Nanobody variants against a gammaproteobacterial coiled-coil protein

A histidine, able both to pack against rings and to form hydrogen bonds, stood out at this site on a coiled-coil protein from Gammaproteobacteria. It lay on a helical surface of leucines and aromatic side chains, with acidic residues nearby. All structures and binding effects described here were predicted by computation, and none was measured.

Target sequence: MDRDAEVLEIYHRNISKEEKIHLLEEMALDLRNEMEAQDQNMHPEIHNKLAEGLRLATNFIRELQSLNKS

Starting nanobody sequence: EVQLVESGGGLVQPGGSLRLSCAASGFTFSSSIMSWVRQAPGKGLEWIGRIYGFGYIVYNPSLKSLVTISRDNSKNTLYLQMNSLRAEDTATYYCAKDDPWKGGSYNSPGGIDYWGQGTTVTVSS

Structure prediction before any mutation:
């Protein structure tokens, strides 16, 4: 499953900024747990996709949180 | 005011390459979401792809092999590199600024709030 697509779908969903942050934080935690649970023999492509999804979620969280610093 | 000015269009032979530029002003470019969209003569709009402020890119799957989107936040400039051009790539190419708060899909045009004037690319032998 494309985890980047899941992250992007949340970001573009018509919901509040606070709900987006909450869902993205849950996604980031799930991605970290999945990466920690994976075998060291994980195919590099799969690992890179999980890491990209985590990086994407983290970047969106940071962006959305900066909008609160008005 | 938001301004988007495309450049780099022109006549190119089949198999050729072009790099289009979009100069942006009137908003914080480095945190913006930007798209390229094209319109062939007599056809509807075709979304090419979207790039986020931190550099993540989503491409139209049918065009992914032909194009590369990039940005230079220090120059407030969006780029579209096109390779292996064919006659069917003849179109007016638009730079666009997305608004993520208007909803829509991450993989299609939806929440575009500002458009450039367009630059015309003609692929002809």

Residues are numbered sequentially along each chain, not by an antibody scheme. In the starting model, the binder's CDR2 loop set Tyr52, Phe54, Tyr56 and Val58 against a patch that included target Leu8, Tyr11, His12, Leu56 and Phe60. CDR1 contributed Ile33, and CDR3 contributed Pro100, Trp101 and Tyr106. Each candidate carried mutations in the binder and was made from, and compared with, the working design, meaning the best design up to that point.

1. W101F left predicted affinity about the same. In CDR3, Trp101 had rested against target Lys17, Lys20, Leu64 and Leu67, and phenylalanine reached the same residues. The smaller ring apparently served as well against these leucines and lysine stems. The starting sequence remained the working design.

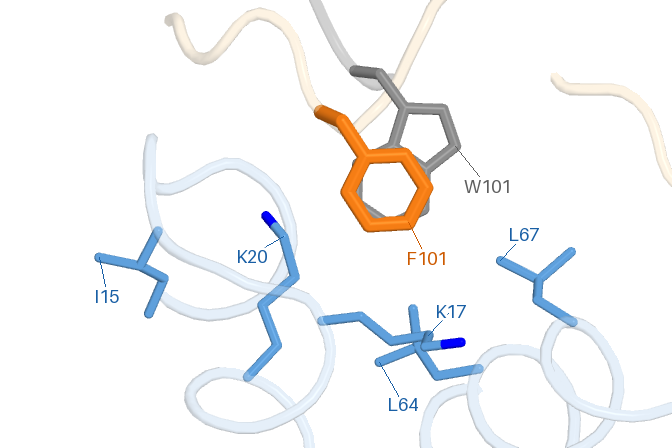
W101F is shown with the old side chain in gray, the new one in orange, and target Ile15, Lys17, Lys20, Leu64 and Leu67 in blue. Throughout, dashed lines are the polar contacts of just the one model drawn; the text follows the consensus of the predictions, so the two can differ.

2. Y56N ranked lower and was set aside. Tyr56 in CDR2 had hydrogen-bonded to target Asp4 while lying against Asp4, Leu8 and Leu56. The variant could not be placed reliably, so its contacts were unknown. Asparagine can form hydrogen bonds, but it probably lacked the reach and nonpolar surface to span these residues.

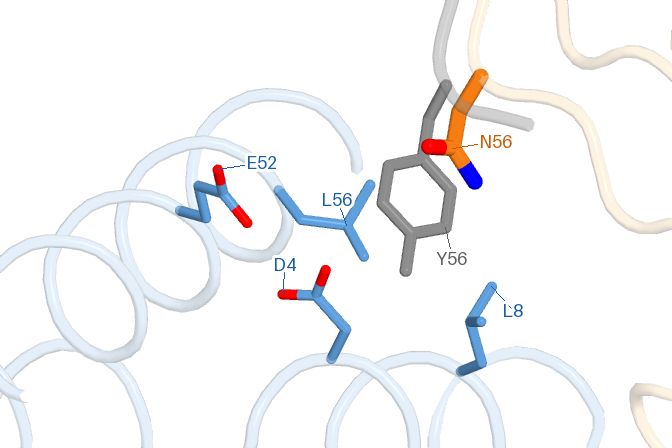
Y56N is shown with target Asp4, Leu8, Glu52 and Leu56.

3. S31D+W101F ranked about level with the working design and was not kept. Position 31 in CDR1 only grazed target Glu63, as either serine or aspartate, and Phe101 again preserved the tryptophan's contacts. A negative charge near the glutamate carried no evident cost, perhaps because the contact was so marginal.

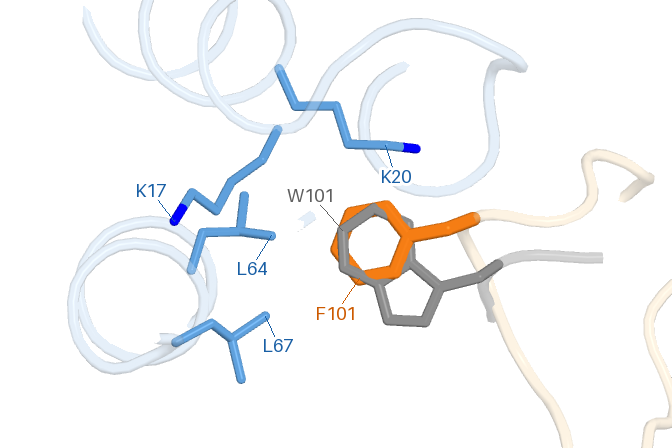
W101F is shown with target Lys17, Lys20, Leu64 and Leu67.

4. With Y56L, predicted affinity decreased, so Tyr56 stayed. Leucine offered a nonpolar side chain for target Leu8 and Leu56 but had no hydroxyl for Asp4, and the model gave it no dependable position. Taken with the asparagine result, this suggested that the position benefited from tyrosine's combination of a broad ring and a polar tip.

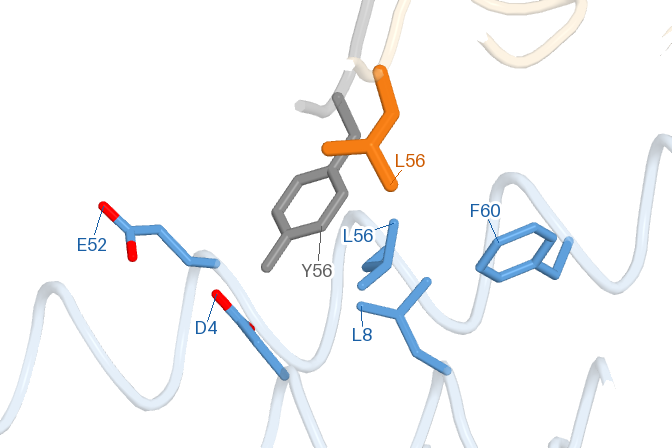
Y56L is shown among target Asp4, Leu8, Glu52, Leu56 and Phe60.

5. F54H+Y106M ranked far lower and was dropped. Phe54 in CDR2 had covered target Leu56, Asn59 and Phe60, while Tyr106 in CDR3 had lain along target Ala5, Leu8 and His12. Neither replacement could be located with confidence. A more polar ring at 54 or the loss of a ring at 106 might have disturbed packing, but the effects could not be separated.

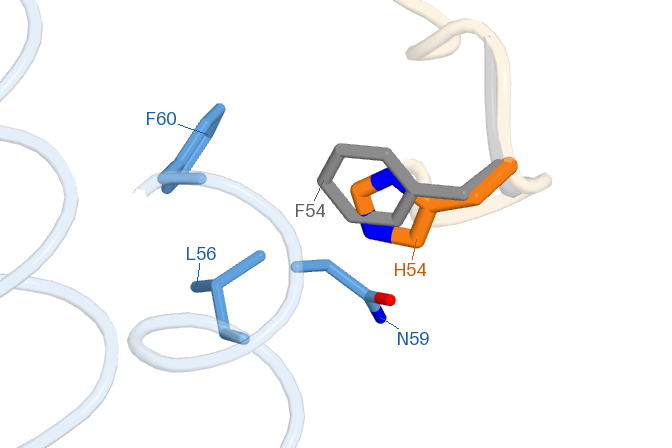
F54H is overlaid on the earlier design's pose, with target Leu56, Asn59 and Phe60.

6. Y52V gave a much lower predicted affinity and was not adopted. Tyr52 in CDR2 had nestled among target Leu8, Tyr11, His12 and Phe60 and formed a hydrogen bond to His12. No trustworthy binding arrangement emerged for valine. Its short, branched side chain could not make that bond and probably left much of the space empty.

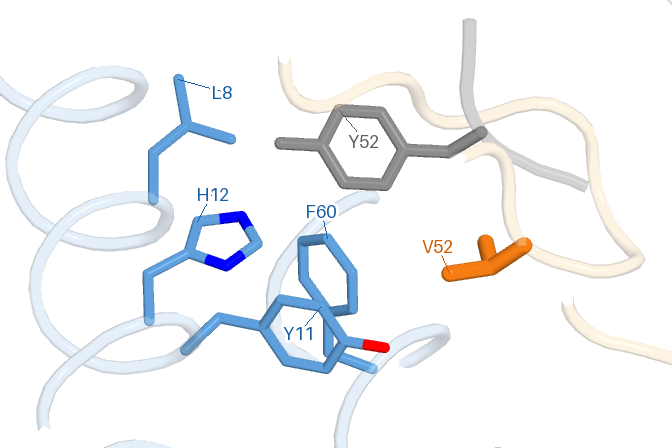
Y52V is shown with target Leu8, Tyr11, His12 and Phe60.

7. S31K made no appreciable difference to the ranking, and the working design stood. Serine had brushed target Glu63, and lysine brushed both Glu63 and Ser66 without forming a salt bridge. Since neither charge had shown an effect, binder position 31 appeared to lie at the rim of the interface.

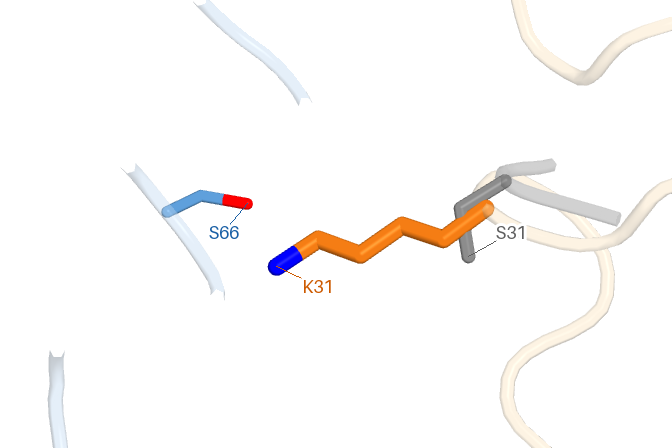
S31K is shown beside target Ser66.

8. Predicted affinity was lower for Y52L, which was also passed over. The model did not settle on a placement for leucine. The decrease was less severe than with valine, possibly because leucine could fill more of the tyrosine's space between target Leu8, Tyr11 and Phe60. It still offered neither an aromatic ring nor a hydrogen bond to target His12.

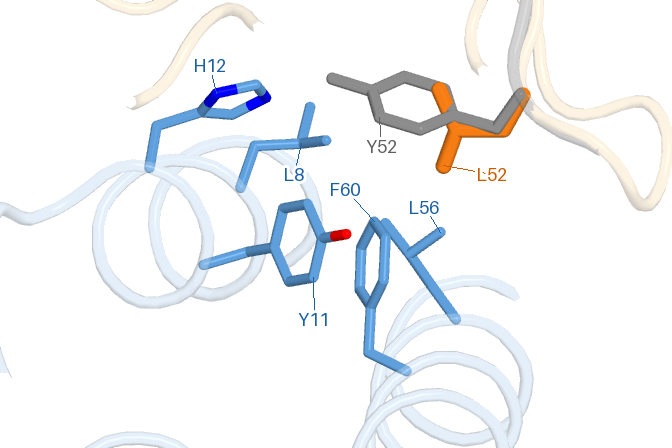
Y52L is overlaid on the earlier design's pose, with target Leu8, Tyr11, His12, Leu56 and Phe60.

9. Y52I+F54Y decreased predicted affinity sharply and was discarded. Isoleucine removed the ring and hydroxyl that had engaged target His12, while tyrosine added a hydroxyl to the ring that had faced target Leu56, Asn59 and Phe60. The new contacts were uncertain. Earlier results made position 52 a plausible cause, but this pair could not show whether Tyr54 alone would be tolerated.

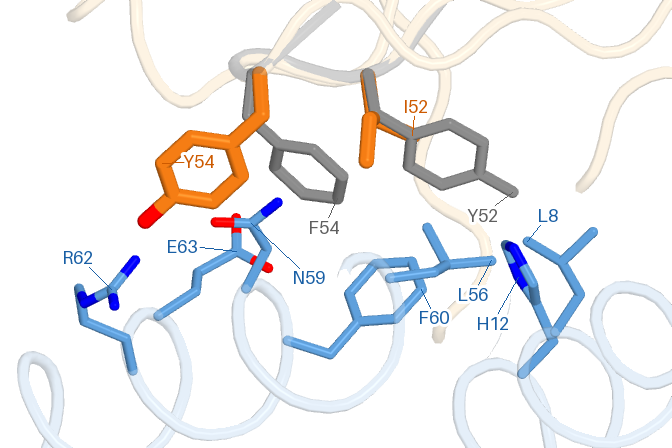
Y52I+F54Y is overlaid on the earlier design's pose, with target Leu8, His12, Leu56, Asn59, Phe60, Arg62 and Glu63.

10. Y52A ranked far lower, leaving Tyr52 in place. Alanine cut the side chain back to a methyl group, and the variant had no reliable modelled position. So small a residue was unlikely to clash, which pointed to lost packing on target Leu8, Tyr11, His12 and Phe60, together with the lost hydrogen bond, as the likely cost.

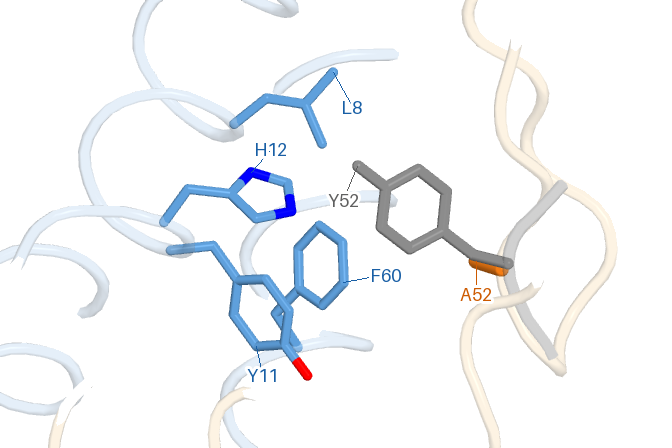
Y52A is shown among target Leu8, Tyr11, His12 and Phe60.

11. For Y52V+F54T, predicted affinity was far lower, and neither mutation was kept. The pair replaced both CDR2 rings that had met target Phe60 with short, branched side chains, whose contacts could not be established. Y52V had already caused a large decrease alone, so the result said little about threonine at 54.

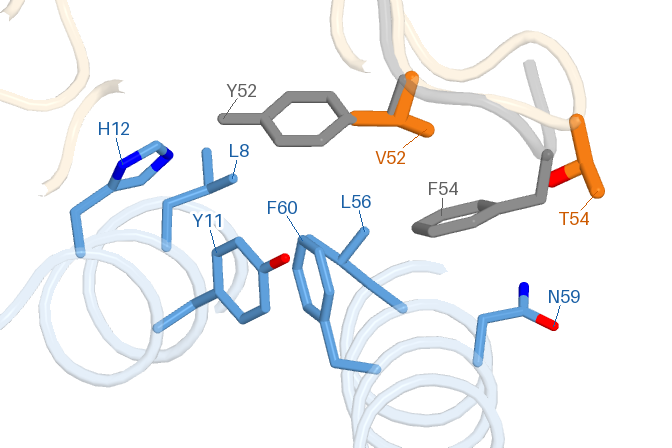
Y52V+F54T is overlaid on the earlier design's pose, with target Leu8, Tyr11, His12, Leu56, Asn59 and Phe60.

12. Y106K left the ranking essentially unchanged and was not carried forward. Lysine kept the tyrosine's packing against target Ala5 and Leu8, gave up His12, and reached Asp2 to form a salt bridge. Elsewhere in CDR3, Pro100 parted from target Tyr11, and Trp101 from target Lys17 and Leu64. The new charge pair may have roughly offset the lost packing.

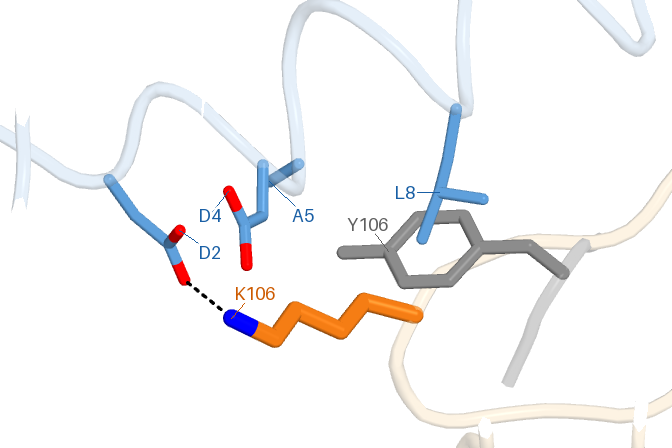
Y106K is shown with the old binder overlaid on the new pose, beside target Asp2, Asp4, Ala5 and Leu8.

13. I33V had about the same predicted affinity, so Ile33 was retained. Both side chains leaned on target Tyr11 from CDR1. Binder Phe54 gained contact with target Glu63, and binder Pro100 gained a backbone hydrogen bond to target Lys20 and packing on Leu67. Meanwhile, binder Tyr56 lost its hydrogen bond and packing with target Asp4. These gains and losses seemed to balance.

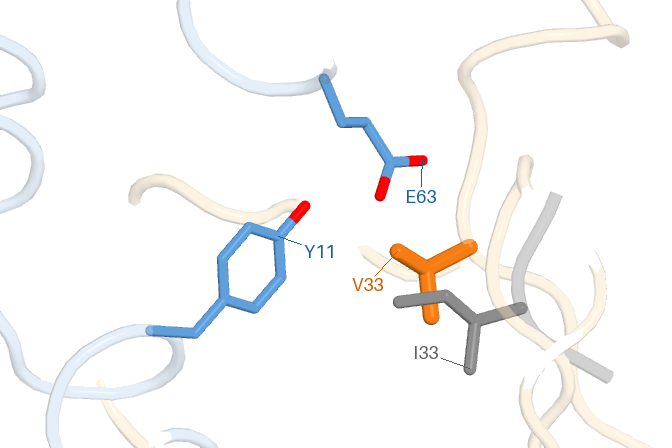
I33V is shown with target Tyr11 and Glu63.

14. G53S increased predicted affinity, and this candidate became the working design. Gly53, between Tyr52 and Phe54 in CDR2, had made no consistent contact with the target. Serine formed a hydrogen bond to target Glu63. Its small hydroxyl-bearing side chain probably helped by giving the carboxylate a partner without displacing the neighbouring rings.

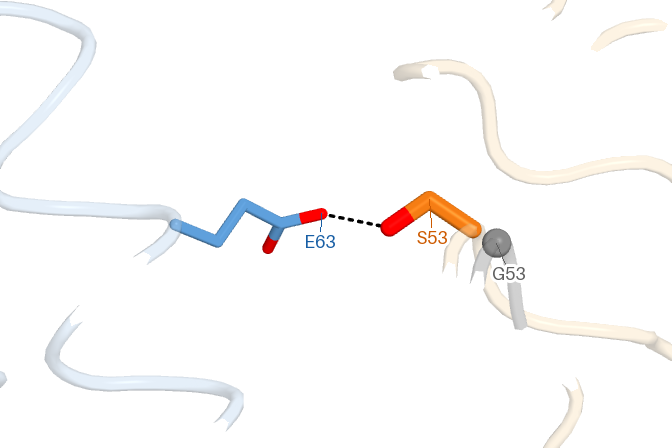
G53S is shown beside target Glu63.

15. Y56H+G103L ranked higher, and both mutations joined Ser53 in the working design. His56 still touched target Leu56 but lacked the tyrosine's hydrogen bond to Asp4 and its packing on Leu8. In CDR3, Gly103 had only skimmed target His12 and Asn14, whereas leucine settled against Tyr11 and His12. The backbone of binder Gly104 also gained a hydrogen bond to target His12, although binder Pro100 and Trp101 lost contact with target Tyr11 and Lys17, respectively. The contacts pointed toward Leu103 as the source of the gain, but this candidate alone could not establish that.

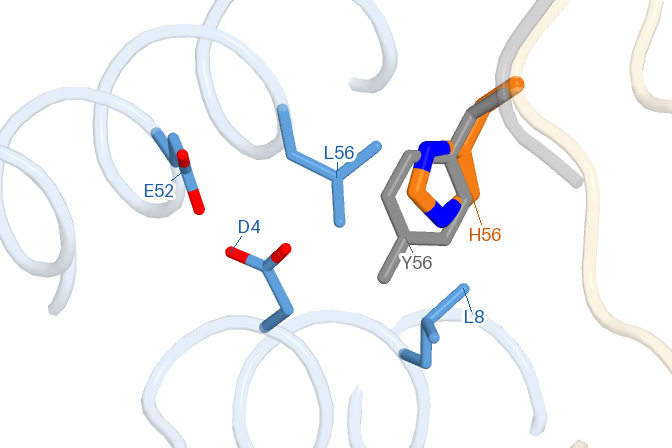
Y56H is shown with target Asp4, Leu8, Glu52 and Leu56.

16. Y52L+L103T brought a large decrease in predicted affinity and was rejected. Binder Tyr52 and Leu103 had both pressed against target Tyr11 and His12, and neither substitute could be positioned with any certainty. Y52L had been unfavorable alone in an earlier background. The shorter, more polar threonine may have added to the loss, though its share was not isolated.

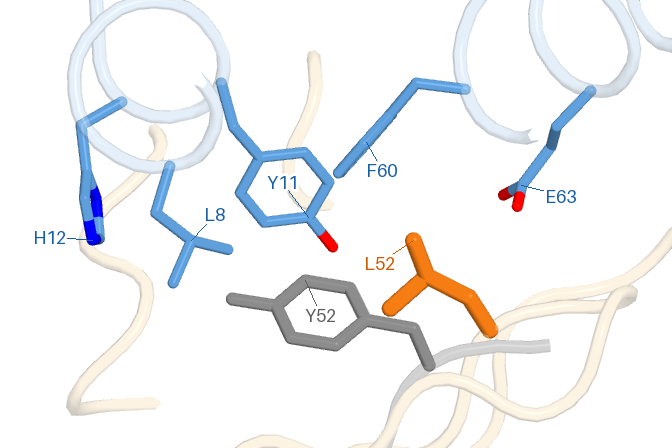
Y52L is shown with target Leu8, Tyr11, His12, Phe60 and Glu63.

17. I33N ranked much lower, and the working design kept isoleucine. Asparagine exchanged nonpolar packing on target Tyr11 for a hydrogen bond to it. Binder Leu103 left target Tyr11 and His12 for Asn14, and binder Gly104 lost its backbone bond to His12, while binder Trp101 regained target Lys17. Since valine had been tolerated earlier, position 33 appeared to need a nonpolar side chain, perhaps partly to support the nearby CDR3 contacts.

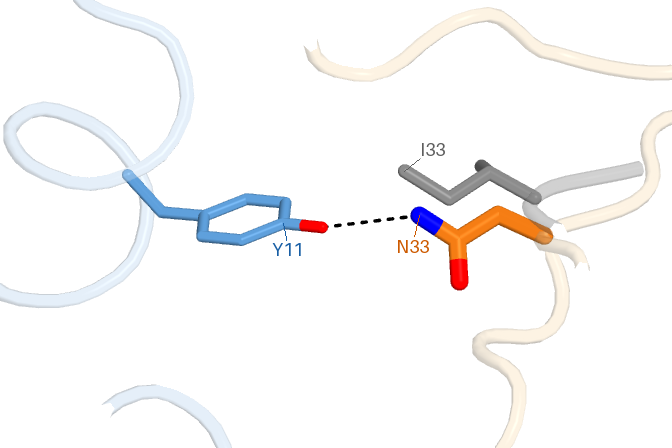
I33N is shown beside target Tyr11.

18. With H56Y, predicted affinity was higher, and the reversion was taken into the working design. Histidine had reached only target Leu56, whereas tyrosine also lay against Asp4 and Leu8 and restored the hydrogen bond to Asp4. The design now differed from candidate 14 only by G103L. That implied the leucine had driven the gain in candidate 15, despite a cost from His56.

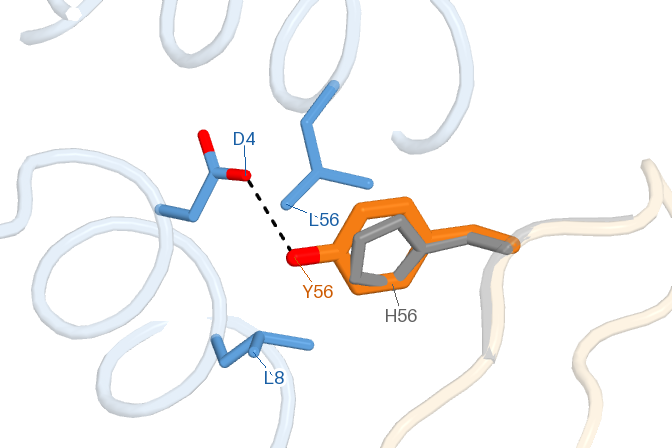
H56Y is shown with target Asp4, Leu8 and Leu56.

19. W101F+L103A ranked far lower and was not retained. By now, binder Trp101 made only glancing contact with target Asn14, and phenylalanine instead met Leu67. Alanine at 103 had no stable contact where leucine had covered target Tyr11 and His12. His12 also lost its packing with binder Arg50 and its hydrogen bond with binder Gly104. W101F had been neutral in the starting design, making L103A the likelier cause, although neither was tested alone in this background.

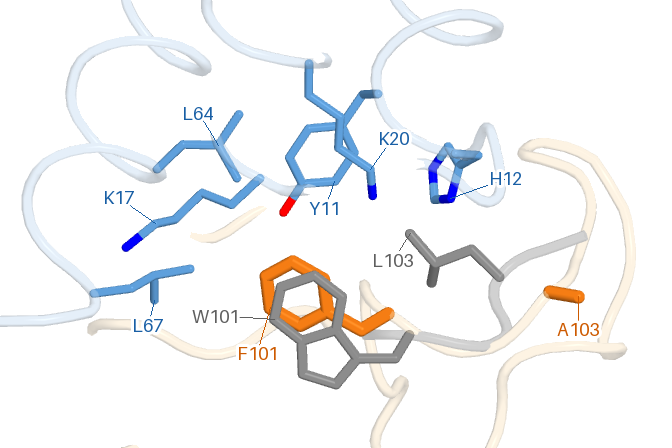
W101F+L103A is shown with target Tyr11, His12, Lys17, Lys20, Leu64 and Leu67.

The best design overall was candidate 18, which carried G53S+G103L relative to the start. It ranked far higher than the starting nanobody, and its interface was predicted with moderate confidence.

Final nanobody sequence: EVQLVESGGGLVQPGGSLRLSCAASGFTFSSSIMSWVRQAPGKGLEWIGRIYSFGYIVYNPSLKSLVTISRDNSKNTLYLQMNSLRAEDTATYYCAKDDPWKLGSYNSPGGIDYWGQGTTVTVSS

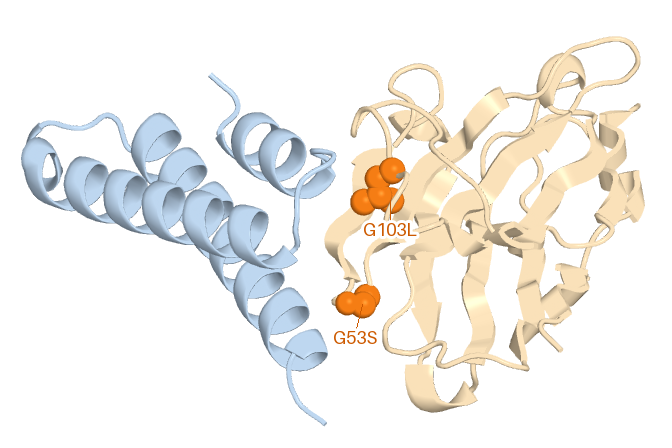
The whole final complex is shown with the target in pale blue, the binder in pale orange, and the side chains changed by G53S+G103L as orange spheres.

The predictions favored a binder that surrounded target His12 and covered the nonpolar surface beside it. In CDR2, that meant tyrosine at 52, packing on target Leu8, Tyr11 and Phe60 and hydrogen-bonding to His12, and tyrosine at 56, spanning target Asp4, Leu8 and Leu56. A small hydrogen-bond donor, serine, suited position 53 opposite target Glu63. Binder Phe54 covered target Leu56, Asn59 and Phe60, but it was never mutated alone, and the supporting contacts of binder Arg50 and Val58 went untested.

Outside CDR2, the predictions favored leucine at 103 against target Tyr11 and His12, accompanied by the backbone hydrogen bond from binder Gly104, and a branched nonpolar residue at 33. Binder positions 31, 101 and 106 were more permissive, accepting either charge, phenylalanine and lysine, respectively, without a clear gain. The models argued against aliphatic replacements for Tyr52, smaller side chains in place of Tyr56, asparagine at 33 and, less certainly, shortening Leu103. A new polar contact raised predicted affinity when it was added to intact packing, but not when packing was given up in exchange.